The target was a helix-turn-helix domain-containing protein from Bacilli.

Target sequence: MIGTHIRDLRSARQMSQDELGKLVNIDQTLISRVERNHRKVTVDELPKFAKALGVSTEDLLNGEKVSR

Starting nanobody, numbered sequentially along the chain: QVQLVETGGGLVQAGGSLRLSCAASGRTSDIQVMAWFRQAPGTEREFVALIFESGNTLYADSVKGRFVISRDNDKNMAYLQMNSLKSEDTAIYYCGARLYGSGYYYYPRPEGYYWGQGTQVTVSS

In silico complex, binder last:
């Protein structure tokens, strides 16, 4: 799931959830839900996450075996 | 604090397959990322693939669809299945590991990894 990949990339950069939230303009509690796959990442949000985490949108999606 | 040993390199014809293995020892419980990089003569060490402890992966564009990285966390092993090999895949392949909390991560760059000695892969046409 994309949320686990977001958490892996964020933690590898030693970035807090609050810091990621500021970069993508999403509240920290919603970042937590995204990372646990309890909140979906929208089409408009995906490029913001990719940019913040230093990867392409394709890379972010291709971290999942069944990417959509 | 982490030692890495690569095996499985060799000579293979174009279109063929090869499987590389990497055994980690030392502070293996702290390993967040295992990765493969490669280096051809006269070039910089180039990112090939990585896998997080979670099983999430990233691949270089040049190997997507042909190479598969996998990992056995219990055995502290990483594997690189290389299919549809091309002459441009010829290089020394290095296994690398990054620990949790080891600083800024930027996946295509080799900084911050512990490295093995490398294993030669040669693809003949």
């Amino acid at each position: 799931m994309i949320g686990t990949h977001i958490r892996d990339l964020r933690s590898a950069r030693q970035m807090s959830q609050d810091e990621l939230g500021k970069l993508v303009n999403i509240d920290q509690t919603l970042i937590s839900r995204v990372e646990r796959n309890h909140r979906k990442v929208t089409v408009d949000e995906l490029p913001k996450f990719a940019k913040a985490l230093g990867v392409s949108t394709e890379d972010l999606l291709n971290g999942e075996k069944v990417s959509r | 604090q982490v030692q890495l040993v690569e095996t499985g390199g060799g000579l293979v014809q174009a279109g063929g397959s090869l499987r590389l293995s990497c055994a980690a020892s030392g502070r293996t419980s702290d390993i967040q990322v295992m990765a493969w990089f490669r280096q051809a003569p006269g070039t910089e060490r180039e990112f090939v693939a990585l896998i997080f402890e979670s099983g999430n992966t990233l691949y270089a564009d040049s190997v997507k669809g042909r190479f598969v990285i996998s990992r056995d966390n219990d055995k502290n092993m990483a594997y690189l299945q290389m299919n549809s090999l091309k002459s441009e895949d010829t290089a020394i392949y290095y296994c690398g590991a990054r620990l949790y909390g080891s600083g800024y991560y930027y996946y295509p760059r080799p900084e911050g990894y512990y490295w093995g000695q490398g294993t030669q892969v040669t693809v003949s046409s």

All structures and binding effects here are model predictions, and experiments might show something different.

## Trial 1: position 52

The first mutation was F to Y at position 52, in the binder's CDR2, where the ring rested against the target's helical residues D8 and L9. The variant scored below the starting design, which remained the incumbent. It had no reliable predicted pose, so its contacts could not be read. Tyrosine adds only a hydroxyl, and this spot may have lacked the room or the hydrogen-bond partner for one.

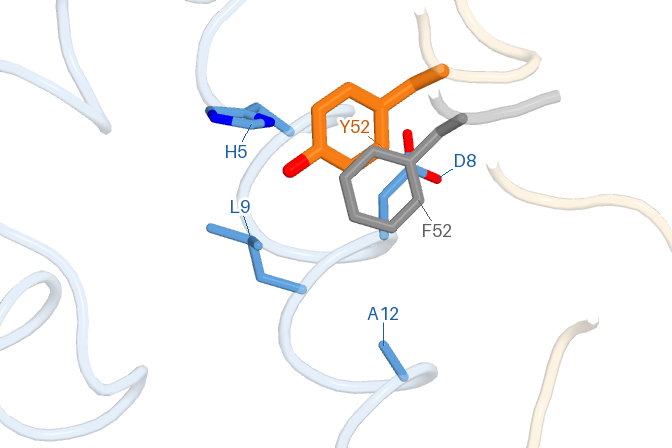
F to Y at position 52 near target H5, D8, L9 and A12, with the old side chain gray, the new one orange and target residues blue. Throughout, dashed lines are the polar contacts of just the one model drawn; a bond that most other predictions lack is treated as absent in the text.

## Trial 2: position 56

Also in CDR2, binder N56 lay against target H5 and hydrogen-bonded to D8. Changing N to H at position 56 gave a design that scored below the incumbent. The model could not place it on the target with confidence. Histidine may have disturbed the bond to D8 while being too polar to compensate through packing.

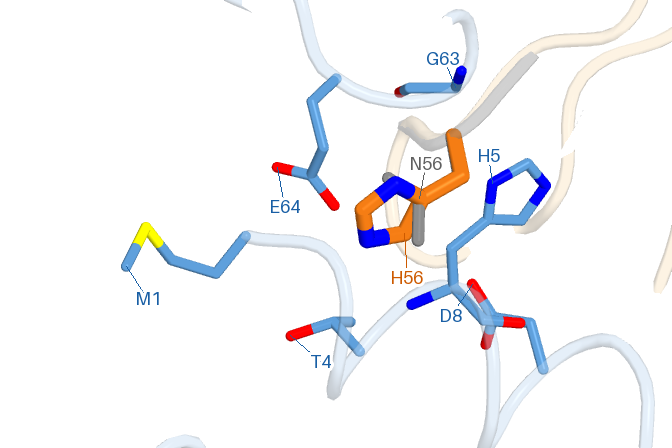
N to H at position 56, overlaid on the earlier design's pose, near target T4, H5 and D8.

## Trial 3: position 104

Next came Y to E at position 104, in CDR3, where the tyrosine only grazed target A12, R13 and Q14. The result scored about level with the incumbent and was not kept. Glutamate was just as loosely engaged, forming no salt bridge with R13. Elsewhere, binder F52 picked up target A12, while binder Q32 lost its hydrogen bond to target S11. The tyrosine had apparently been contributing little.

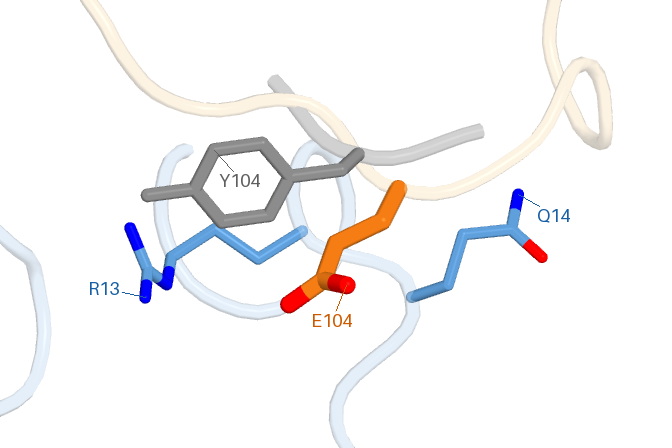
Y to E at position 104, beside target R13 and Q14.

## Trial 4: position 105

The neighboring binder residue, Y105, leaned on target A12 and R13 at the end of a helix. With Y to H at position 105, the design scored below the incumbent and yielded no trustworthy pose. A smaller, more polar ring plausibly made a poorer cover for alanine's methyl group and the hydrocarbon stem of arginine.

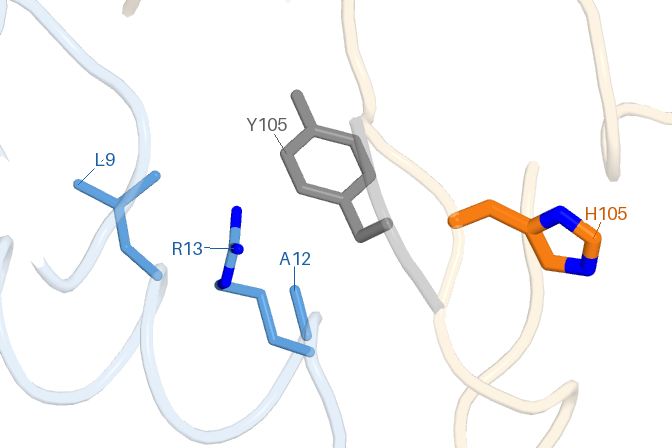
Y to H at position 105, overlaid on the earlier design's pose, near target L9, A12 and R13.

## Trial 5: position 107

In CDR3, binder Y107 packed against target V55 and hydrogen-bonded to D59. The mutation Y to F at position 107 removed its hydroxyl. This scored on a par with the incumbent, so tyrosine stayed. Phenylalanine kept the V55 contact without the hydrogen bond, and binder D61 no longer sat close to the like-charged target E58. Either the hydrogen bond was worth little or reduced repulsion offset its loss.

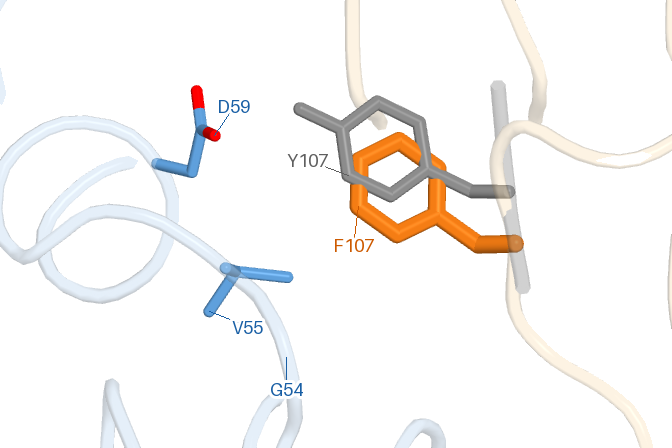
Y to F at position 107, with target G54, V55 and D59.

## Trial 6: position 104

This trial put a branched hydrocarbon where tyrosine skimmed target A12, R13 and Q14: Y to I at position 104. It scored much the same as the incumbent and was set aside. Isoleucine did pack against R13, binder F52 reached A12, and binder Y105 gained a backbone-to-backbone hydrogen bond with A12. The proximity of binder D61 to target E58 also disappeared. The contacts looked more favorable and do not explain the lack of improvement.

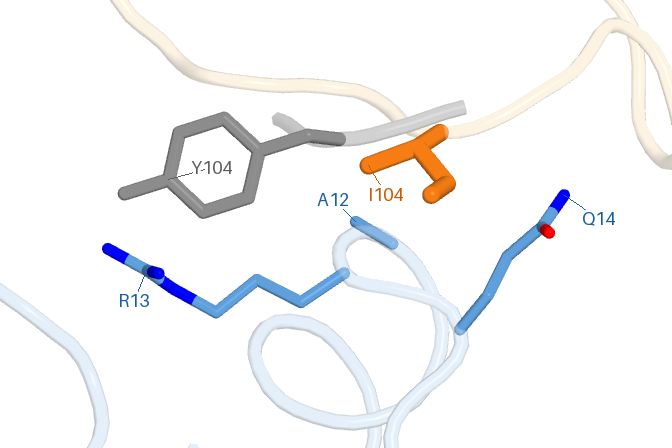
Y to I at position 104, alongside target A12, R13 and Q14.

## Trial 7: position 52

The mutation F to R at position 52 offered a positive charge where the binder's ring met target D8 and L9. The variant scored below the incumbent, with no dependable pose. Arginine can pair with aspartate, but it probably could not replace the ring's nonpolar contact with leucine. Together with the tyrosine result, this suggested a site that disfavored polar additions.

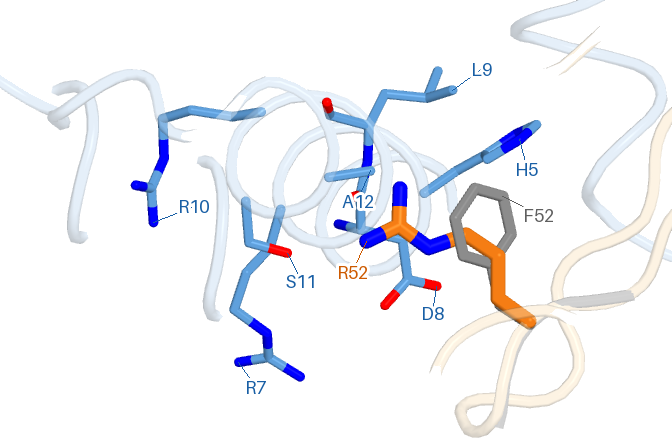
F to R at position 52, overlaid on the earlier design's pose, near target D8, L9 and A12.

## Trial 8: position 101

Binder G101, in CDR3, hydrogen-bonded through its backbone to Q14 in a target loop. The change was G to L at position 101, and it scored below the incumbent. No convincing bound arrangement emerged. Glycine permits backbone angles and close approaches that other residues resist, so leucine may have distorted the loop or crowded the target.

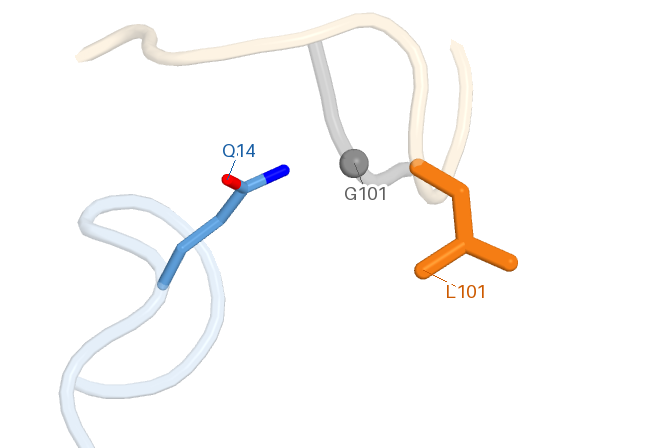
G to L at position 101, next to target Q14.

## Trial 9: position 58

The mutation L to F at position 58 enlarged a CDR2 side chain that touched target H5 and D59. Scoring below the incumbent, it was dropped. Its placement on the target was uncertain, but a rigid ring may simply have fitted poorly in the space that leucine occupied.

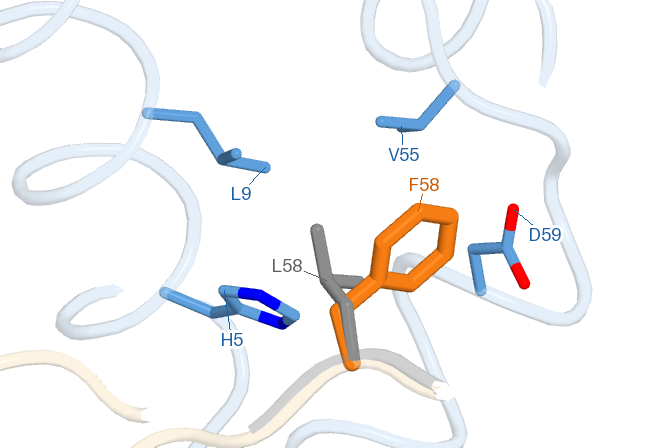
L to F at position 58, overlaid on the earlier design's pose, near target H5, L9, V55 and D59.

## Trial 10: position 104

Binder Y104 still made only glancing contact with target A12, R13 and Q14 when it was mutated again, Y to P at position 104. This design scored above the incumbent and replaced it.

Proline packed against both R13 and Q14, and binder Y105 formed the backbone hydrogen bond with A12. Binder D61 was no longer close to target E58, though binder Q32 lost its bond to S11 and binder L58 its contact with H5. Isoleucine had produced several of the same changes without a gain. The likelier explanation was therefore something particular to proline, such as its added Q14 contact or a stiffer CDR3 backbone.

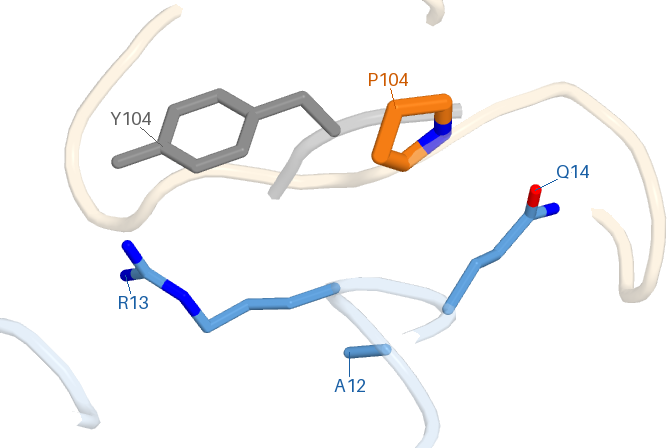
Y to P at position 104, with target A12, R13 and Q14.

## Trial 11: position 106

With P104 in place, the next mutation was Y to F at position 106, a CDR3 residue resting on target R13. It scored about even with the incumbent and was not adopted. Phenylalanine lay against R13 too, suggesting that the hydroxyl mattered little.

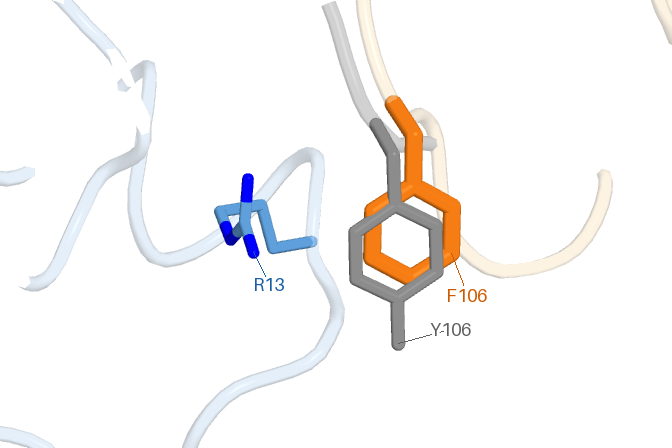
Y to F at position 106, beside target R13.

## Trial 12: position 56

The change N to T at position 56 altered the binder residue that touched target H5 and hydrogen-bonded to D8. The variant scored above the incumbent and took over, carrying both P104 and T56. Threonine preserved both interactions and also packed against D8. Its compact, branched shape probably brought more surface against the helix while retaining a hydrogen-bond donor.

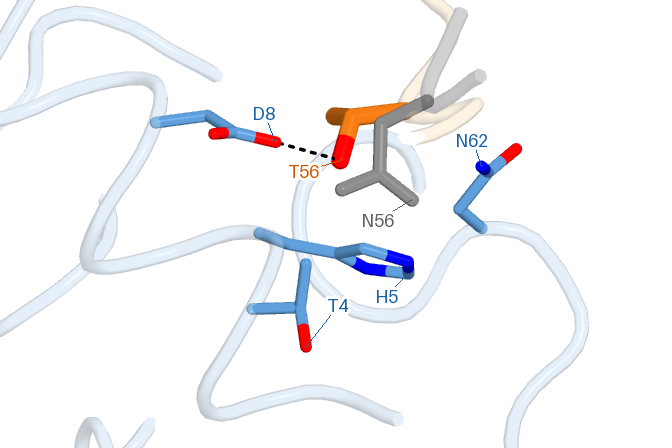
N to T at position 56, near target T4, H5, D8 and N62.

## Trial 13: position 56

Binder T56 now sat against target H5 and D8, with a hydrogen bond to the latter. The next mutation was T to F at position 56. It scored far above the incumbent, and the design with F56 and P104 went forward.

Phenylalanine gave up the D8 interactions and spanned target H5, L9 and N62. Binder T57 lost a hydrogen bond to N62, while binder Q32 packed against target A12. Covering this patch with a broad, nonpolar ring seemed to outweigh the lost hydrogen bonds. Histidine's poor showing on the starting design suggested that an aromatic ring alone was not enough.

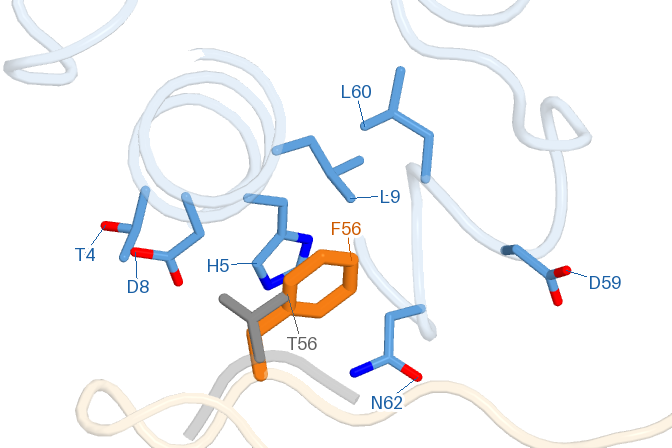
T to F at position 56, among target H5, D8, L9 and N62.

## Trial 14: position 106

The mutation Y to F at position 106 was repeated, now alongside F56, with the binder's tyrosine still lying on target R13. Once more the design scored about level with the incumbent, and tyrosine was retained. The R13 contact persisted, again implying that either ring served.

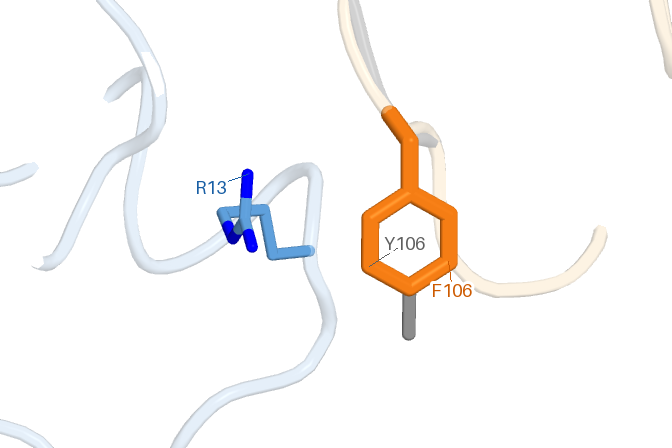
Y to F at position 106 in the F56 design, with target R13.

## Trial 15: position 56

The mutation F to L at position 56 exchanged the ring spanning target H5, L9 and N62 for a smaller nonpolar group. This scored far below the incumbent. Leucine still touched H5 and L9 but missed N62, and a new contact between binder L58 and target V55 did not make up the difference. Hydrophobicity alone appeared insufficient, with phenylalanine's reach and flat face probably mattering too.

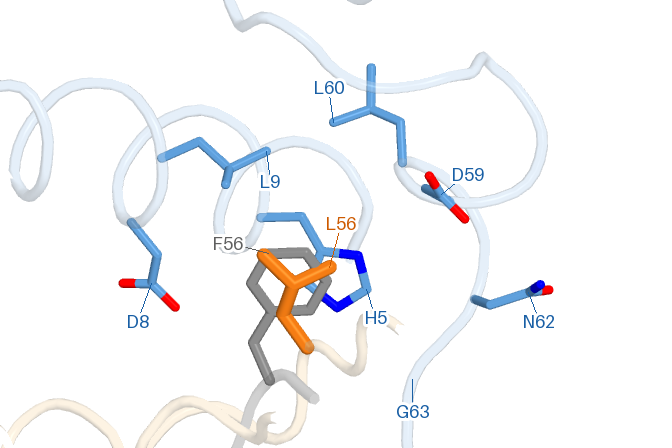
F to L at position 56, near target H5, L9 and N62.

## Trial 16: position 107

In the incumbent, binder Y107 packed against target V55. After Y to P at position 107, the design scored below the incumbent. Proline made no consistent contact with the target. Binder Q32 traded its A12 contact for a hydrogen bond to S11, binder T57 regained its bond to N62, and binder Y106 touched L9. Since phenylalanine had been tolerated here, losing the ring against V55 was a likely cause, perhaps compounded by proline reshaping the loop.

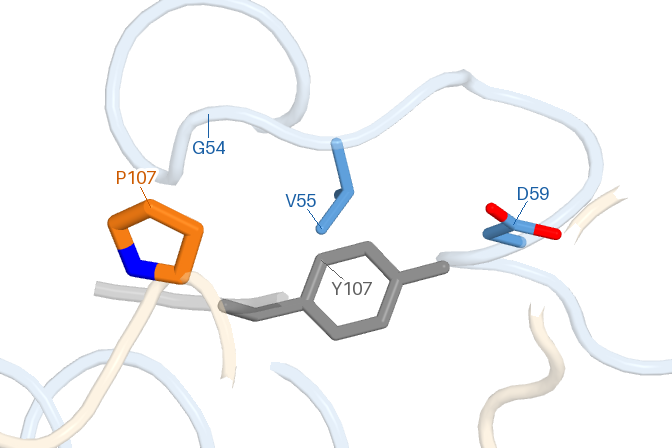
Y to P at position 107, with target G54, V55 and D59.

## The resulting design

The best design came from trial 13 and carried two mutations, N to F at position 56 and Y to P at position 104. It scored far above the start, with a confidently predicted interface.

Final sequence: QVQLVETGGGLVQAGGSLRLSCAASGRTSDIQVMAWFRQAPGTEREFVALIFESGFTLYADSVKGRFVISRDNDKNMAYLQMNSLKSEDTAIYYCGARLYGSGPYYYPRPEGYYWGQGTQVTVSS

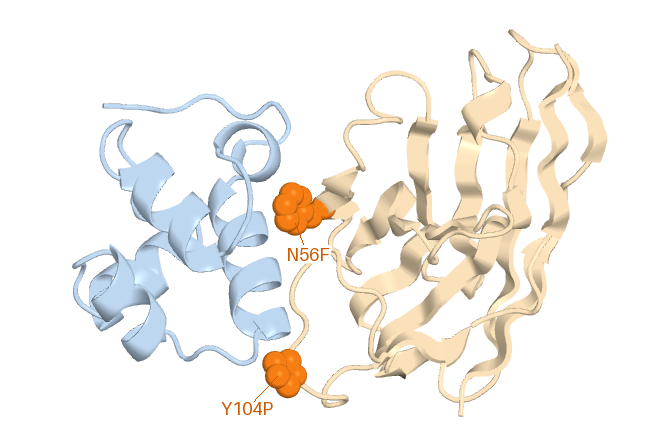
The whole final complex, with the target pale blue, the binder pale orange and side chains that differ from the start as orange spheres.

## What this target wants

The predictions favored nonpolar rings from CDR2 against the target's first helix: binder F52 on D8, L9 and A12, and F56 across H5, L9 and N62. Around them, binder S54 hydrogen-bonded to target D8, L58 packed against D59, framework K64 formed a salt bridge with D59, and Q32 touched A12. Of those four, only L58 was mutated.

In CDR3, the modelled preference was for glycine at 101, proline at 104 against target R13 and Q14, and tyrosine at 105 against A12. Positions 106 and 107 accepted either tyrosine or phenylalanine, facing target R13 and V55 respectively.

The predictions argued against tyrosine or arginine at 52, histidine at 56 or 105, leucine in place of F56, added bulk at 58 or 101, and proline at 107.